Scientist: The target is a DUF2147 domain-containing protein from Bacteroidota, possibly a single domain of it: MKKLLLFLALMITGSSFLFSQADKILGFWLTENDSSQVEIYKAEDGKYYGRISWLEEPNEDGKPKMDTENPDESLKSRPIMGLKLLQGFEYNQKDQEWEDGTIYDPDNGKTYDCYMWFEDDSNVLKIKGFVLGMRFLGRSTTWKRENDRNL

The starting design is a 90-residue helical minibinder: SKEEKKAQLEMLISKITKIELRIQSLINNGLAGSPEVAKLLDTLEIGLPIAEALAREAYADDPAELAVQLEKVRQMRAKYEEFKKASDAQ

The predicted pose of the binder on its target:
Amino acid sequence: MKKLLLFLALMITGSSFLFSQADKILGFWLTENDSSQVEIYKAEDGKYYGRISWLEEPNEDGKPKMDTENPDESLKSRPIMGLKLLQGFEYNQKDQEWEDGTIYDPDNGKTYDCYMWFEDDSNVLKIKGFVLGMRFLGRSTTWKRENDRNL
Amino acid sequence: SKEEKKAQLEMLISKITKIELRIQSLINNGLAGSPEVAKLLDTLEIGLPIAEALAREAYADDPAELAVQLEKVRQMRAKYEEFKKASDAQ
């Protein structure tokens, strides 16, 4: 009983250290074209999400940019600012990837399956969107870590 | 490697062909404007440039076979454009 409780405590602590690699994706990321900043965060469900936290051009014709390319008519009037474009990512420690999530592109209204990884520099996030479960059938982009531009 | 790129190209061409058959079936059933056709067209838009790039990489040293592969890609792209017009008309 006492040895089992100590073992469970060590397992919980060890799990926290193992997930520190997964938390390297947290923070603020400048998209490849420098037009937006995305905040990646860990939600209550234990998965990773990303929301648009800054836009170089937040307004269009004097009004906030809206998600007008979304194929769902009921979503077209939502603002681009704060939009959750990365959803539901899980960290795979064996492959050192955030996977099983999706990326939404508000410029064309399309959603892709997605995975993300680091190579030599944890300040440079590699992202690949793909279709049909076939990773080579996709497009890659690179985001750069930054401080929150709203501060 | 070139062998890996040939295998990827063969798999992608096979997949594109099946997708185009599926789109044709949906159009024939009056569903050219459906969300499924739109999603399949998005997949082709991504896949066709990749197929062309794979063909050029895999068969750079074999001009005759490169021409065969590029003709397959051109035919599939022409069909994509036909389907895209049909979908957009909805």

How does it sit on the target?

Colleague: The predictions give it no reliable placement, so its contacts are unknown. Every structure and binding outcome here comes from computation, not experiment. Each trial is compared with the baseline, the best design so far.

Scientist: What does T43I+I46V do in the binder's second helix?

Colleague: Neither Thr43 nor Ile46 has a known partner, and the pair is predicted to leave binding about the same. Replacing a hydroxyl with hydrocarbon and trimming an isoleucine leaves the binder unplaced, and the baseline stays.

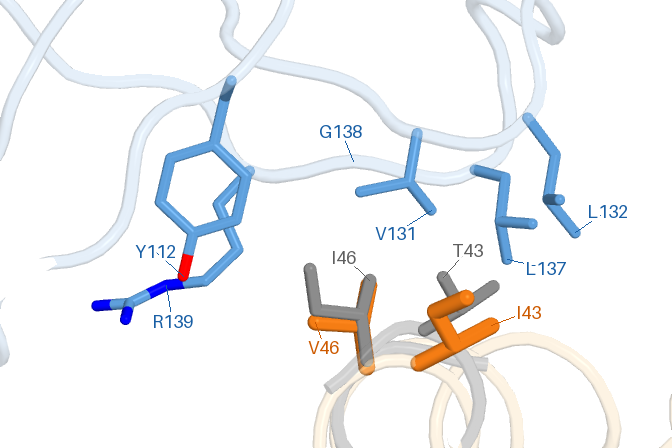
T43I+I46V, with old side chains gray, new ones orange, and target residues including Val131, Leu132 and Leu137 blue. Here and below, any dashes link polar atoms that lie close in one sampled model; the text goes by what most predictions agree on, which may be fewer bonds.

Scientist: And Q8I, in the first helix?

Colleague: Gln8 has no assignable contact. Isoleucine is predicted to impair binding and is dropped. Its branching near the backbone may suit the helix less well, but there are no dependable contacts to explain the result.

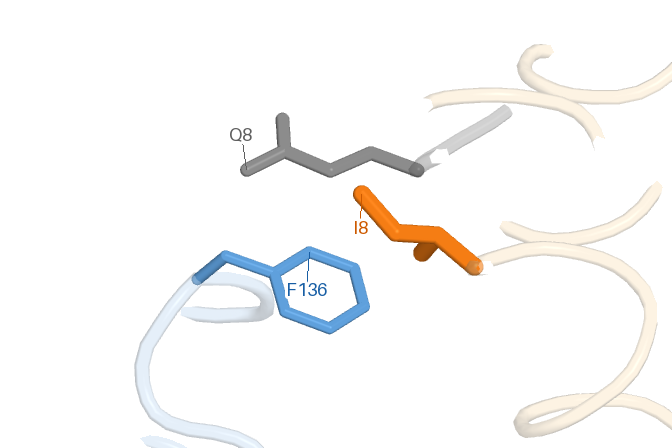
Q8I beside target Phe136.

Scientist: What about L12P+E45K?

Colleague: Leu12 is in the first helix and Glu45 in the second, their partners unknown. Together the mutations are predicted to impair binding, and the placement stays uncertain. Proline could disrupt the helix, although the charge reversal may also matter.

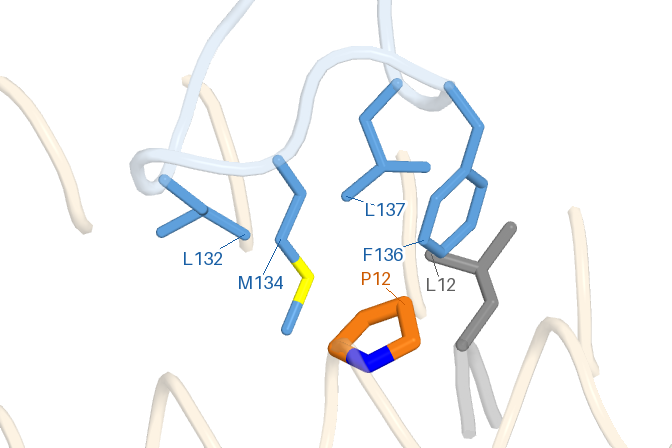
L12P with target Leu132, Met134, Phe136 and Leu137.

Scientist: How does S87H fare?

Colleague: Ser87 lies late in the third helix, with no established contact. Predicted binding is essentially unchanged. Histidine finds no lasting partner on the target, which is probably why, and it isn't kept.

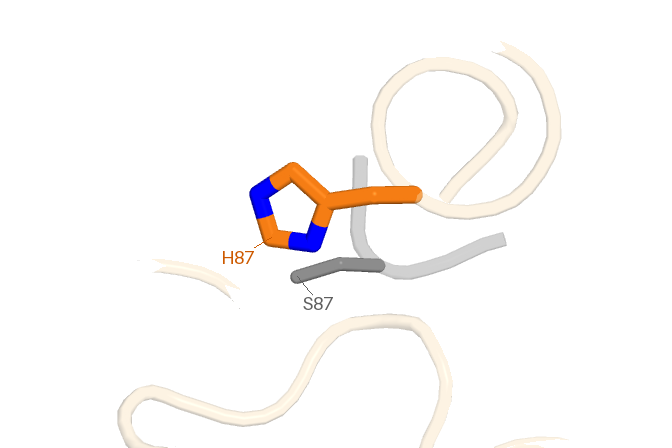
S87H, with no target residue near enough to draw.

Scientist: Suppose the pair is L12F+E45K?

Colleague: It replaces the same unplaced Leu12 and Glu45, and is predicted to impair binding. No clear pose emerges. Both pairs at these positions share E45K, so I can't separate the aromatic ring from the charge reversal.

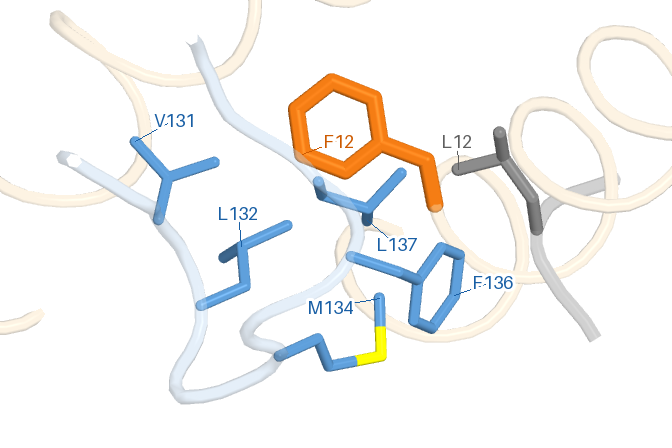
L12F near target residues including Met134, Phe136 and Leu137.

Scientist: What happens with I46A+I50T?

Colleague: Both isoleucines belong to the second helix, with contacts still undefined. Replacing them is predicted to impair binding, so the starting design remains the baseline. Lost hydrophobic surface is a possible cause, though this variant has no reliable pose either.

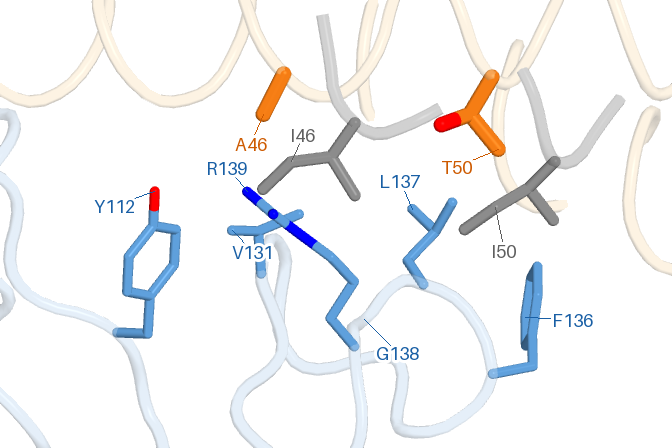
I46A+I50T with target residues including Tyr112, Val131 and Leu137.

Scientist: And I19L, in the first helix?

Colleague: Ile19 has no known partner, and leucine makes little difference to predicted binding. The two are alike in size and chemistry, which may explain that. The binder remains unplaced, and isoleucine stays.

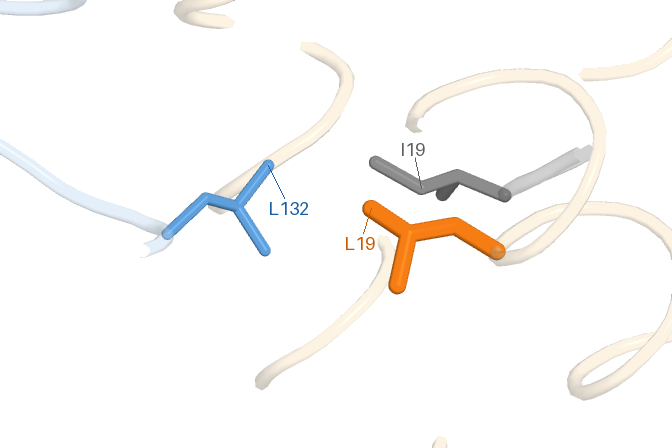
I19L beside target Leu132.

Scientist: What does T43Q do?

Colleague: Thr43, in the second helix, has no contact I can name. The mutation is predicted to improve binding and enters the baseline. The binder now has a defined pose, with its Gln43 against Leu132 in a target loop. Glutamine's longer reach may provide a contact that the shorter threonine and isoleucine cannot.

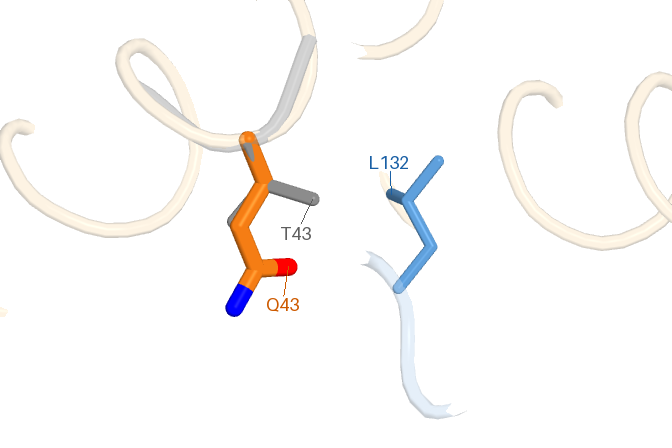
T43Q beside target Leu132, with the old binder laid onto the new pose.

Scientist: From that baseline, what about I46W+I50Y?

Colleague: The binder's Ile46 rests on target Val131, and its Ile50 on target Leu137. The aromatic pair is predicted to impair binding and is dropped. Trp46 reaches target Lys110 and Tyr112 as well as Val131, while Tyr50 still meets target Leu137. Touching more residues needn't mean a better fit, and one or both rings may be too bulky.

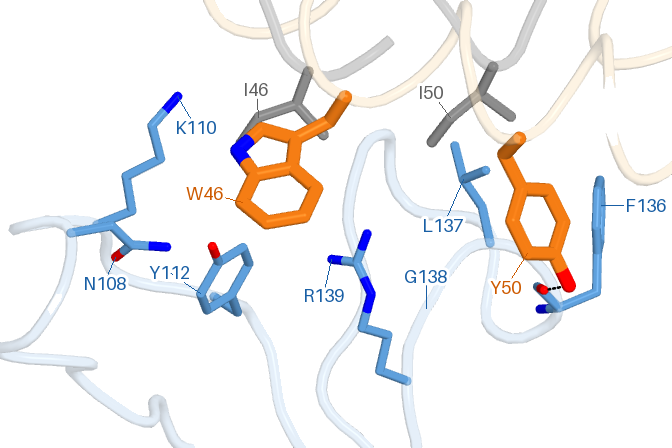
I46W+I50Y with target residues including Lys110, Tyr112 and Leu137.

Scientist: How about I19N+I50A?

Colleague: The binder's Ile19 only grazes target Leu132, while its Ile50 lies against target Leu137. This pair is predicted to improve binding greatly, and both mutations carry forward. Asn19 now settles against Leu132, and Ala50 just brushes Leu137. Elsewhere, binder Met11 gains contact with target Met134, and binder Pro35 with target Pro71 and Asp72. Less bulk at position 50 may let the helices seat more fully, but this trial cannot divide the credit.

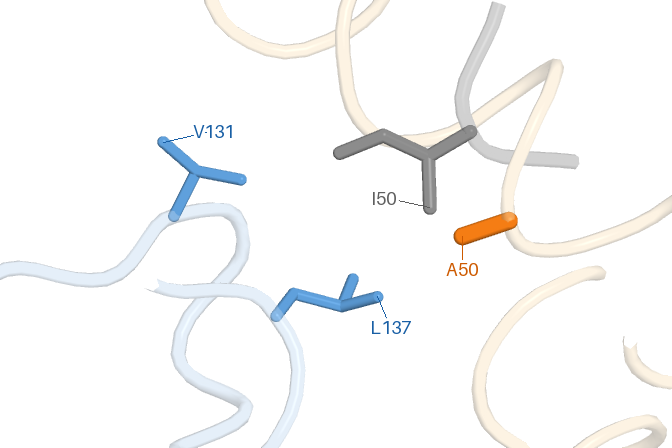
I50A with target Val131 and Leu137.

Scientist: What does L12F do by itself?

Colleague: Leu12 sits against the target's Met134 and Leu137. Phenylalanine is predicted to impair binding severely, and the binder loses its defined pose. Both side chains are hydrophobic, so the likely problem is shape: a broad, rigid ring may not fit where leucine does.

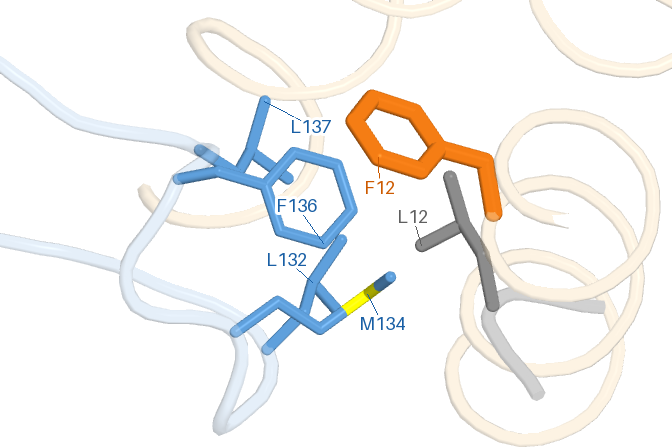
L12F with target Leu132, Met134, Phe136 and Leu137.

Scientist: And A50I, restoring the original residue?

Colleague: Ala50 makes only light contact with target Leu137. The reversal is predicted to impair binding sharply, leaving no dependable placement, so alanine stays. This isolates position 50 and suggests that a small side chain matters there, at least alongside the binder's Asn19. It doesn't tell us how much Asn19 adds once alanine is present.

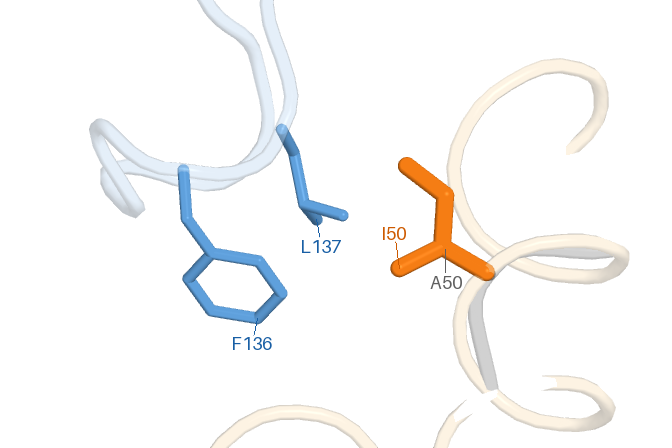
A50I near target Phe136 and Leu137, with the variant laid onto the earlier design's pose.

Scientist: What about L12E?

Colleague: Again the starting point is Leu12 against target Met134 and Leu137. Glutamate is predicted to impair binding. The binder adopts another pose, in which Glu12 has no consistent target contact. A charge is probably costly to bury on that hydrophobic patch. Taken with phenylalanine, this suggests the site is selective about both shape and polarity.

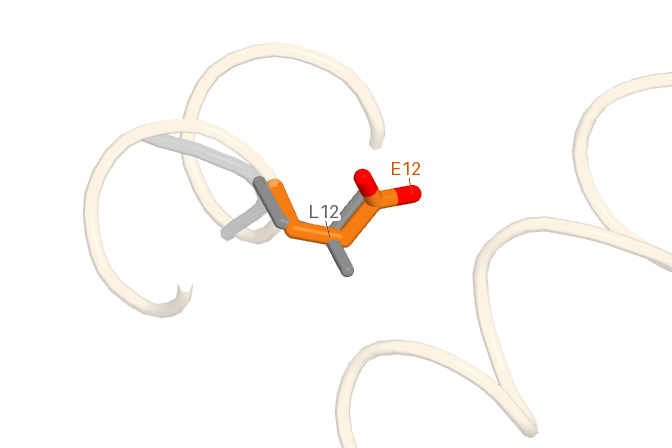
L12E, with the old binder laid onto the new pose and no target residue near enough to draw.

Scientist: How does A64G fare, in the third helix?

Colleague: Ala64 makes no sustained contact with the target, and predicted binding is about level with the baseline. Glycine makes none either, consistent with a position outside the interface. The mutation isn't retained.

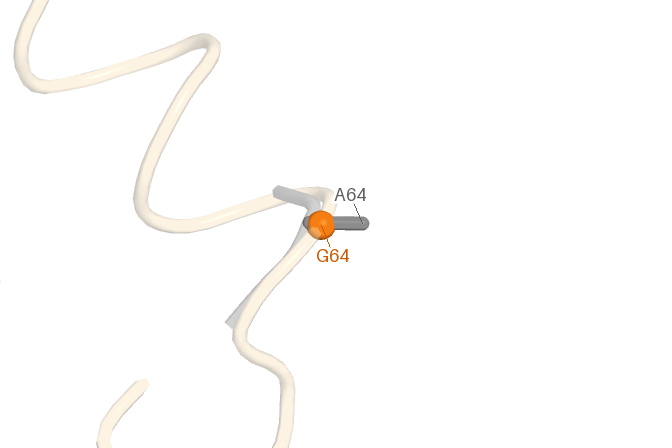
A64G, with no target residue within drawing range.

Scientist: And K2L+Q8L, in the first helix?

Colleague: Lys2 has no regular partner, while Gln8 leans on target Phe136. The pair is predicted to improve binding, and both join the baseline. Leu2 stays free of steady contact, and Leu8 lies against the same target ring. Leucine plausibly suits that aromatic surface better, though neither mutation is isolated. Hydrophobicity alone isn't the explanation, since Q8I is predicted to impair binding in the starting design. Side-chain shape or an established pose may make the difference.

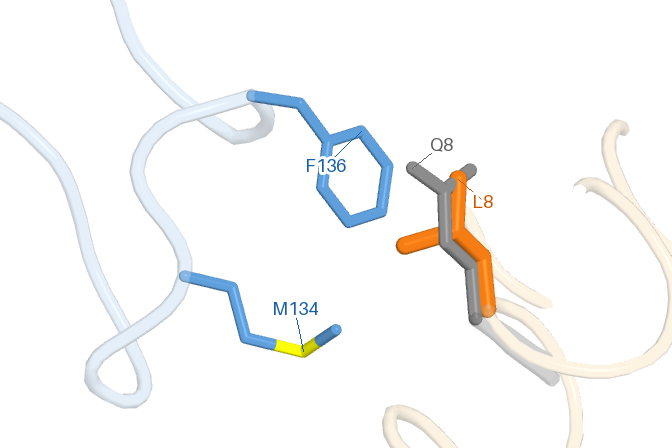
Q8L with target Met134 and Phe136.

Scientist: What does K39N do?

Colleague: Lys39, in the second helix, skims Thr111 on a target strand. Asparagine is predicted to improve binding and carries forward. Its own contact with Thr111 remains slight, but the binder's Gln43 gains a hydrogen bond to the backbone of target Leu132. The benefit may be indirect, with a shorter, neutral side chain letting the next helical turn settle.

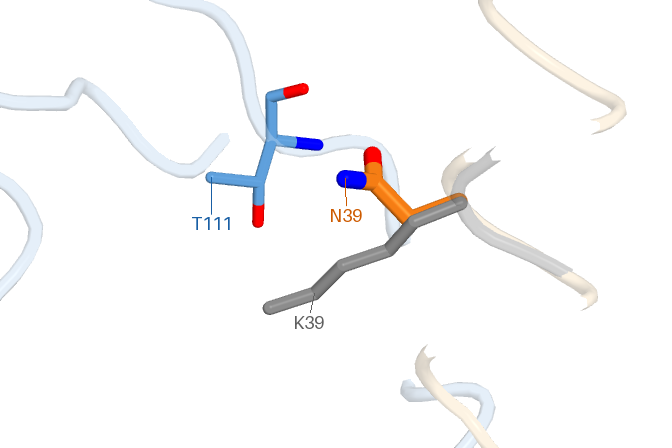
K39N beside target Thr111.

Scientist: What about E45W?

Colleague: The binder's Glu45 forms a salt bridge with target Lys110. Tryptophan is predicted to impair binding, so glutamate stays. Trp45 holds no stable contact with the target, which suggests the charge pair is lost with nothing to replace it.

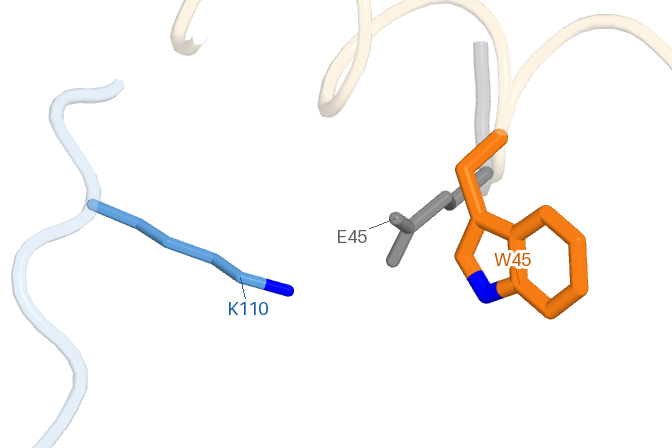
E45W beside target Lys110.

Scientist: And D42Y+G47Y, in the second helix?

Colleague: Asp42 rests against target Lys110, and Gly47 lightly touches target Leu132 and Leu137. The tyrosines are predicted to impair binding heavily. The pose changes, and neither ring keeps a target contact. A ring in place of glycine could crowd the target loop, and losing aspartate removes a negative charge beside the lysine. Either or both could be responsible.

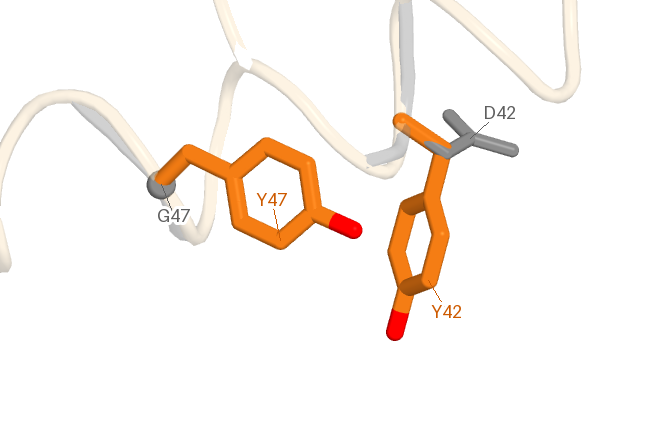
D42Y+G47Y, with the old binder laid onto the new pose and no target residue near enough to draw.

Scientist: Which design comes out best overall?

Colleague: The one carrying K2L+Q8L+I19N+K39N+T43Q+I50A: SLEEKKALLEMLISKITKNELRIQSLINNGLAGSPEVANLLDQLEIGLPAAEALAREAYADDPAELAVQLEKVRQMRAKYEEFKKASDAQ

Together these mutations are predicted to improve binding greatly over the start, and the modelled interface is confident.

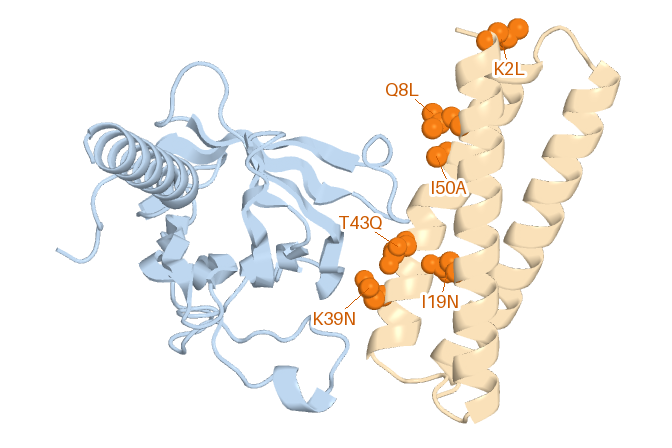
The whole final complex, with the target pale blue, the binder pale orange, and side chains that differ from the start as orange spheres.

Scientist: So what does this target want from a binder?

Colleague: The predictions favor covering its hydrophobic loop with the first two helices. On the binder's first helix, Leu8 meets target Met134 and Phe136, and Leu12 meets target Met134 and Leu137. Binder Met11 and Lys15 also lie against that methionine, and binder Asn19 against target Leu132.

On the second helix, they favor a long polar side chain at position 43, where glutamine contacts target Val131 and Leu132 and hydrogen-bonds to the latter's backbone. The binder's aliphatic Ile46 covers target Val131, its acidic Asp42 and Glu45 sit by target Lys110, and its Pro35 and Ala38 extend the interface to the target loop around Pro71.

They also favor leaving room, with alanine at binder position 50, asparagine over lysine at 39, and probably glycine at 47. They disfavor a ring or a negative charge at 12 and the loss of the salt bridge at 45. Aromatic pairs at 46 and 50, or at 42 and 47, are likewise predicted to impair binding, even where they touch more of the target.